Student: The target is a GSKIP domain-containing protein from Plasmodium, possibly just one domain of it: MTYNKVVKMNNNEIKIIEKEYENFYDKFSYINENTFCLNIVINDETEERSRSLRENKILKLIIKFHCGYFEVLNNELKKDDNKTFDNIEQIFNTFCPLSFKKFITQRVRDKLTAS

The starting design is a 78-residue minibinder: SEEEKEEMRKELKEKVMERLDELFDRASSGLLDRLPRAFWKIVDSDAPDSEDELIEAILQVLERFLEEAEEEEEEEEE

Backbone model:
Amino acid sequence: MTYNKVVKMNNNEIKIIEKEYENFYDKFSYINENTFCLNIVINDETEERSRSLRENKILKLIIKFHCGYFEVLNNELKKDDNKTFDNIEQIFNTFCPLSFKKFITQRVRDKLTAS
Amino acid sequence: SEEEKEEMRKELKEKVMERLDELFDRASSGLLDRLPRAFWKIVDSDAPDSEDELIEAILQVLERFLEEAEEEEEEEEE
Repeated sequence: MTYNKVVKMNNNEIKIIEKEYENFYDKFSYINENTFCLNIVINDETEERSRSLRENKILKLIIKFHCGYFEVLNNELKKDDNKTFDNIEQIFNTFCPLSFKKFITQRVRDKLTAS
Repeated sequence: SEEEKEEMRKELKEKVMERLDELFDRASSGLLDRLPRAFWKIVDSDAPDSEDELIEAILQVLERFLEEAEEEEEEEEE
């Protein structure tokens, strides 16, 4: 049980995502060297796309990085759903667009008031 | 006066937020996917040396993306 690999990331892209979005996610977990999990708190009940993937307002995204693209591995997705994306921002705009818009807006607002 | 400068900054910050809302309403999904990285270059960099430079840099990014959104709308009509 205690020998789950601590995935040492050789991929700078995942490390960049973890740092860039640390105030957007609630939890960032490494599953292996190219797979990670994001927990995002969804406060807007009108965010329909996340409804099937969230539990108790927590959207959990399981994401595998391939060289050049990302794959969303969530079992709740149907075979016909689009699961591959060019960047992490496409994933956020697909699964939690309202939350992501609010995050961008608030981060800009915060920067403008931090004088 | 310093009061006039501060009021102008407040107006420009409000304009930033208006342009951002406009962009979210008009831009394609492909354009919106690129927007955050442009902002992070400004926010996480040490290039802007003052509040006025930061506001101007953000507005320039927003105006550039809005111009691109308008061009995409015109191309779809043709």

Where does it sit?

Tutor: All structures and binding outcomes here are computed rather than measured. The site is mostly helical, with the target's hydrophobic F100, I104, V108 and L112 bordered by polar residues such as E89, N93, R107 and K111. The binder meets it with three helices. Each variant is built on, and compared with, the best design so far, which we call the template. Mutations always refer to the binder.

Student: What is the binding consequence of L32S+V43A+L54M?

Tutor: Reduced binding is predicted, so the template stays. In helix 2, S32 hydrogen-bonds to target N93, which leucine only grazed, while A43 gives up most of valine's contact with target K111. M54 in helix 3 still rests against that lysine. Binder W40 also loses its hydrogen bond to target Y21. The cost cannot be assigned to any one mutation.

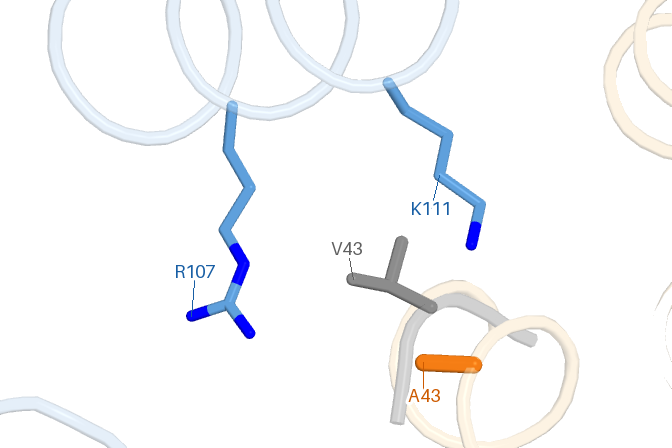
V43A beside target R107 and K111, with the old side chain gray, the new one orange and target residues blue. Each close-up shows one of several predicted models, with close polar atoms joined by dashes; a bond that most other predictions lack is treated as absent in the text.

Student: What does L20N+D33A do to the interaction?

Tutor: It is predicted to loosen it greatly, and the binder cannot be placed reliably. In the template, which we keep, L20 of helix 1 lies against target T105 and V108, while D33 of helix 2 touches target Q90 and hydrogen-bonds to N93. Asparagine makes a hydrophobic contact polar, and alanine has no side-chain hydrogen bonding, so either could be responsible.

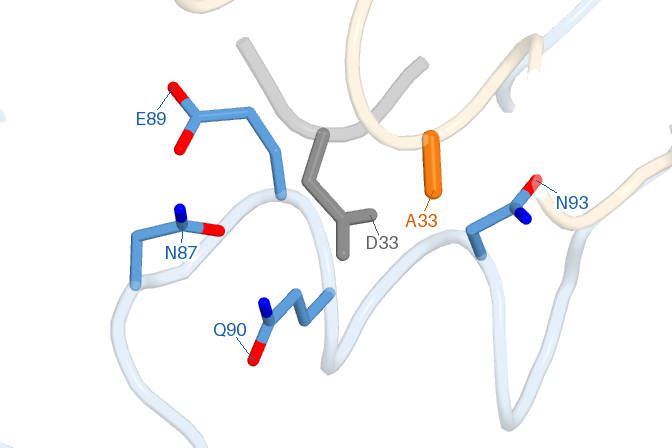
D33A with target N87, E89, Q90 and N93.

Student: Is L32V a favourable change?

Tutor: It is neutral in the prediction, and is not adopted. Leucine only brushes target N93, and the shorter valine makes no lasting contact, so there is probably little to lose in this template.

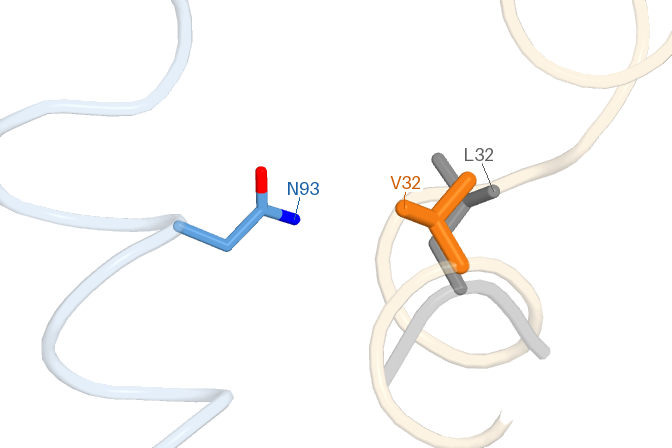
L32V near target N93.

Student: Summarise the effect of L20Y+D21E+E51Y on binding.

Tutor: Sharply reduced predicted binding, with no dependable bound arrangement, so the template stands. Binder D21 has no regular partner, and E51 in helix 3 touches target S115. Tyrosine may be too bulky for L20's place against target T105 and V108, though the other mutations could contribute.

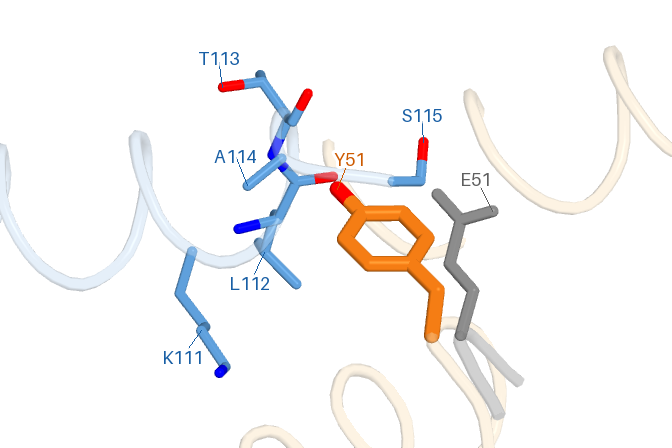
E51Y, overlaid on the template's pose, near target K111, L112 and S115.

Student: Say what L20Y+W40D+V43Y does to the interaction.

Tutor: It loosens the modelled interaction drastically, leaving the binder's position uncertain, and is discarded. W40 in helix 2 ordinarily covers target Y21, F103 and R107 and hydrogen-bonds to that tyrosine. Aspartate would bring a charge to this partly aromatic patch, while the new tyrosines could crowd target V108 and K111. These remain unseparated possibilities.

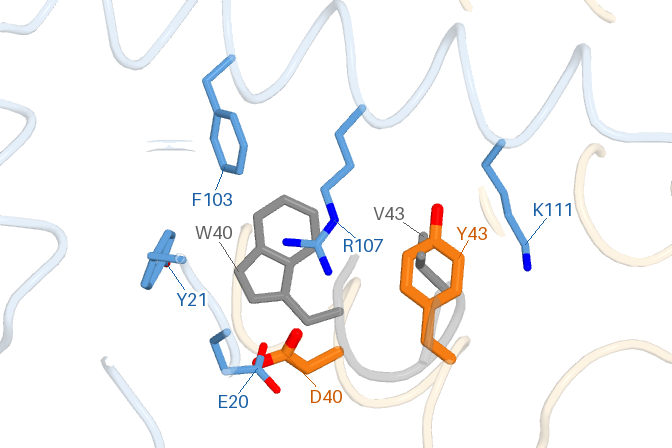
W40D+V43Y, overlaid on the template's pose, with target Y21, F103, R107 and K111.

Student: Does I58L favour binding?

Tutor: Yes, it is predicted to be favourable, and this variant becomes the template. Position 58 in helix 3 meets target L112 both before and after, so the contacts alone do not explain the gain. Leucine branches farther from the backbone and generally suits helices better, which may help.

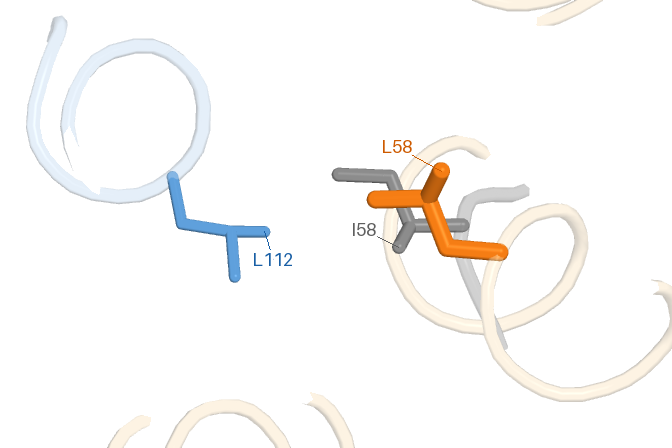
I58L against target L112.

Student: What is the consequence of V43A alone?

Tutor: Essentially unaltered predicted binding, so valine stays. Alanine hardly reaches target K111, which valine leans on, suggesting that this contact contributes little here. It also hints that V43A was not solely responsible for the earlier loss with L32S+L54M, although the template has since changed.

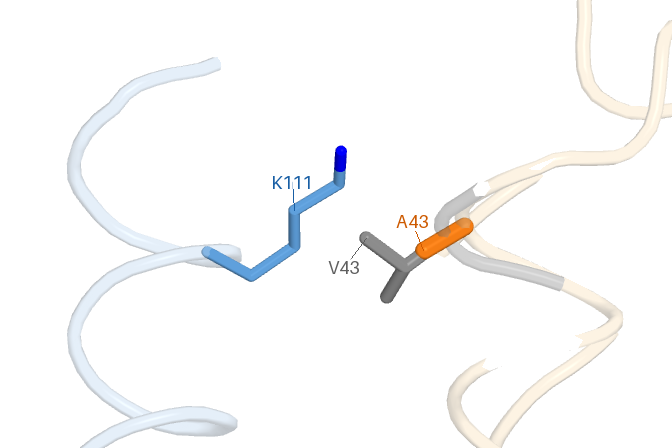
V43A beside target K111.

Student: How does L20W+F24M+L54F affect the interaction?

Tutor: It is expected to loosen it considerably, and is not kept. W20 reaches target I104 as well as T105 and V108, and hydrogen-bonds to T105. However, M24 in helix 1 keeps target K101 but loses I104, and F54 leaves target K111 and merely skims L112. Binder M17 and F39 also lose target T105 and I104, respectively. The tryptophan may gain its contacts by disturbing its neighbours' fit, but its effect is not isolated.

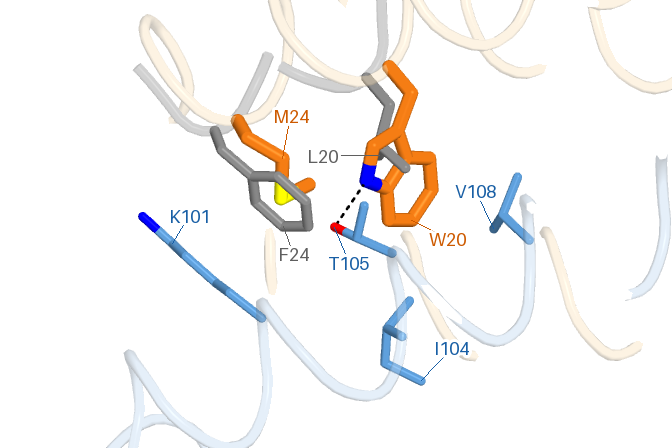
L20W+F24M with target K101, I104, T105 and V108.

Student: Would D21E+W40L count as favourable?

Tutor: Yes, predicted binding improves, and both mutations enter the template. The longer E21 forms a salt bridge with target K101, where aspartate had no steady partner. L40 gives up tryptophan's contact with target E20 and hydrogen bond to Y21, but still touches Y21, F103 and R107 and adds I104. Binder V43 gains target V108, while binder F39 loses target I104. The charge pair, a better hydrophobic fit, or both could account for the gain.

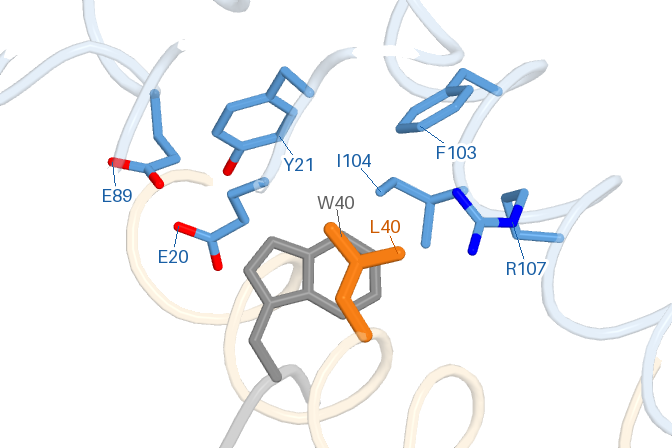
W40L among target E20, Y21, F103, I104 and R107.

Student: What does E51S mean for binding?

Tutor: Little change is predicted, so E51 remains. Serine drops the contact with target S115, while target K111 gains a salt bridge with binder D49 and a backbone hydrogen bond involving binder V43. These shifts may offset each other, or may simply matter little.

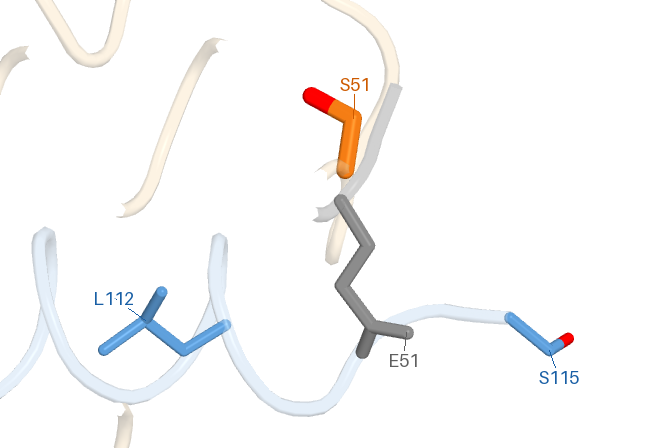
E51S near target L112 and S115.

Student: What happens to the interaction with K13R+M17F+P36Q?

Tutor: It loosens in the prediction, so none is carried forward. In helix 1, R13 still touches target L112 but lacks lysine's hydrogen bond to its backbone. F17 adds target L112 to methionine's T105, V108 and R109, while binder V16 and L20 lose target L112 and V108, respectively. In helix 2, Q36 trades contact with target E89 for a hydrogen bond to N93. The larger residues may be unsettling helix 1.

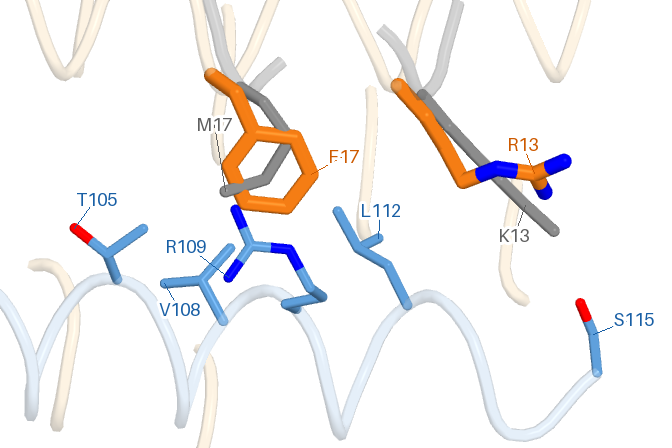
K13R+M17F with target T105, V108, R109 and L112.

Student: Is P36Q favourable by itself?

Tutor: It is predicted to be neither favourable nor harmful, and the template stays. Glutamine makes the same trade and keeps proline's contacts with target F100 and I104. Binder L32 and D33 lose their hydrogen bonds to target N93, though D33 finds target N87, so the bonding seems mostly rearranged. This points to K13R, M17F or the combination as the source of the previous loss.

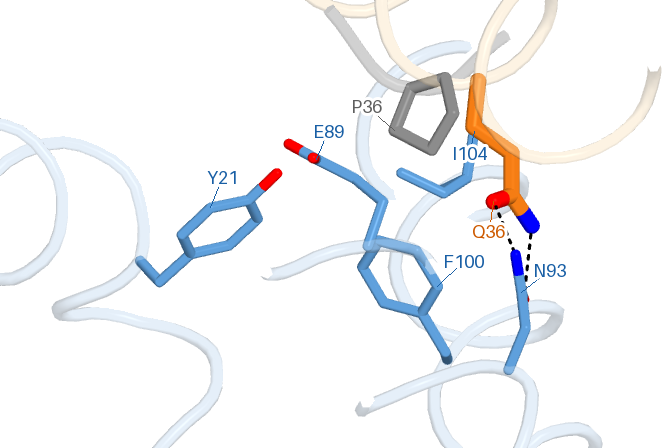
P36Q with target E89, N93, F100 and I104.

Student: Summarise the binding consequence of M17L.

Tutor: Computed binding is about the same, and the template is unchanged. Leucine keeps target R109 and picks up L112 while leaving T105 and V108, apparently an even exchange of packing along the target helix.

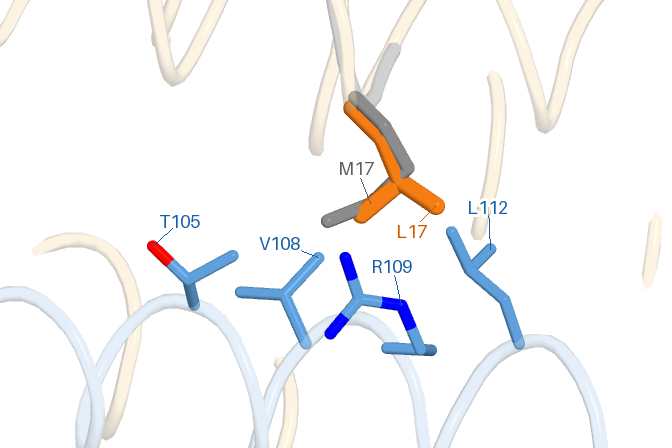
M17L beside target T105, V108, R109 and L112.

Student: What does V16I+M17L+P36Q do to the interaction?

Tutor: It tightens the predicted interaction, and this variant becomes the template. I16 in helix 1 keeps valine's contact with target L112, and L17 now spans V108, R109 and L112. Q36 again hydrogen-bonds to target N93 in place of binder L32 and D33. D33 bonds to target N87, L32 settles against target N93 and K101, and binder E21 loses its salt bridge. Since M17L and P36Q are each neutral, the larger isoleucine may complete the packing, but V16I is never tried alone and the gain may need the combination.

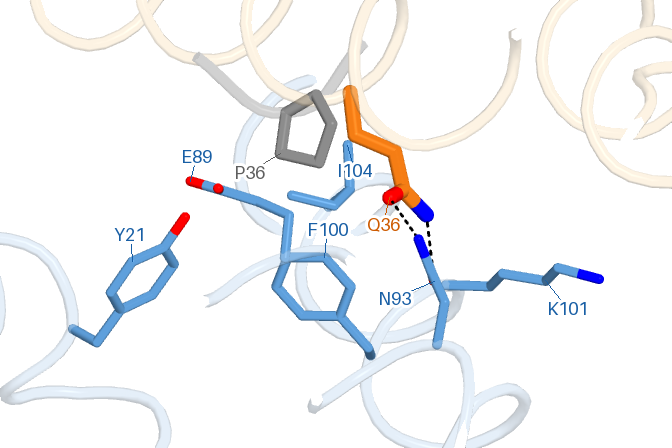
P36Q with target N93, F100, K101 and I104.

Student: Is L32V+D49P a favourable change?

Tutor: No, it is predicted to be strongly unfavourable, and is dropped. V32 scarcely reaches target K101, whereas leucine now rests on both K101 and N93. Binder L17 loses target L112, and binder D33 its hydrogen bond to target Q90. Loop position 49 has no stable target contact either way, but proline could distort the backbone. Alternatively, the once-neutral L32V may cost more now that leucine is engaged.

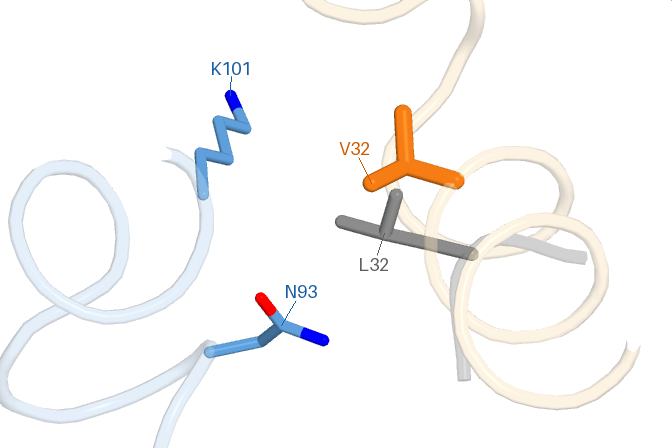
L32V near target N93 and K101.

Student: How does binding fare with V43L+D46H?

Tutor: Reduced binding is expected, so the template stays. L43 keeps target V108 and K111, adding contact with R107 and a backbone hydrogen bond with K111. In the loop, H46 stays clear of the target, as aspartate does. Binder L17 loses target L112, so extra bulk may shift the fit, though removing the loop's negative charge could also matter.

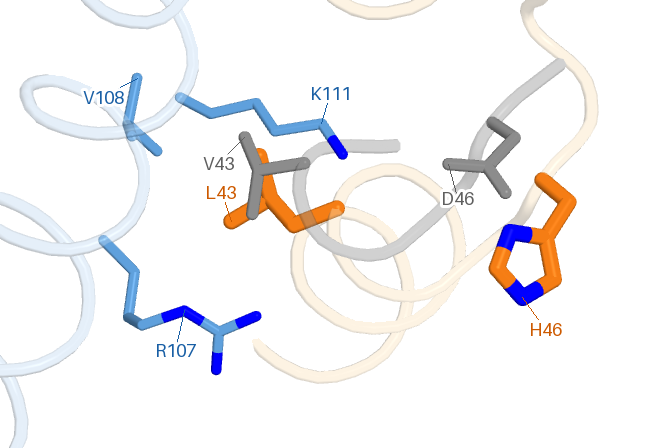
V43L+D46H with target R107, V108 and K111.

Student: Which design is best overall?

Tutor: The one carrying V16I+M17L+D21E+P36Q+W40L+I58L. It is predicted to bind far better than the start, with a confidently modelled interface. Its sequence is: SEEEKEEMRKELKEKILERLEELFDRASSGLLDRLQRAFLKIVDSDAPDSEDELIEALLQVLERFLEEAEEEEEEEEE

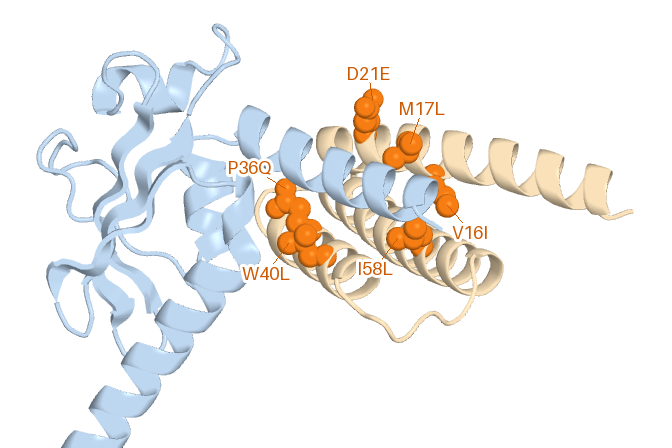
The final complex, with the target pale blue, the binder pale orange and side chains that differ from the start as orange spheres.

Student: What does this target want from a binder?

Tutor: The predictions favour medium-sized aliphatic side chains along its hydrophobic stripe. Binder I16, L17, L54 and L58 surround target L112, binder L20 and V43 meet target V108, and binder L40 covers target Y21 and I104. The binder's aromatic F24 and F39 complete that surface.

Around it, the favoured design uses polar partners: binder K13 for the backbone of target L112, D33 for target N87 and Q90, Q36 for target N93, and D44 for target R107. Smaller residues appear tolerated at binder positions 43 and 51.

The predictions disfavour variants with a polar or aromatic residue at binder position 20, aspartate at 40, extra bulk at 43, or a shortened 32 alongside proline at 49. Those warnings all come from combined mutations, but together they suggest that preserving the neighbours' fit matters more than adding contacts at any one position.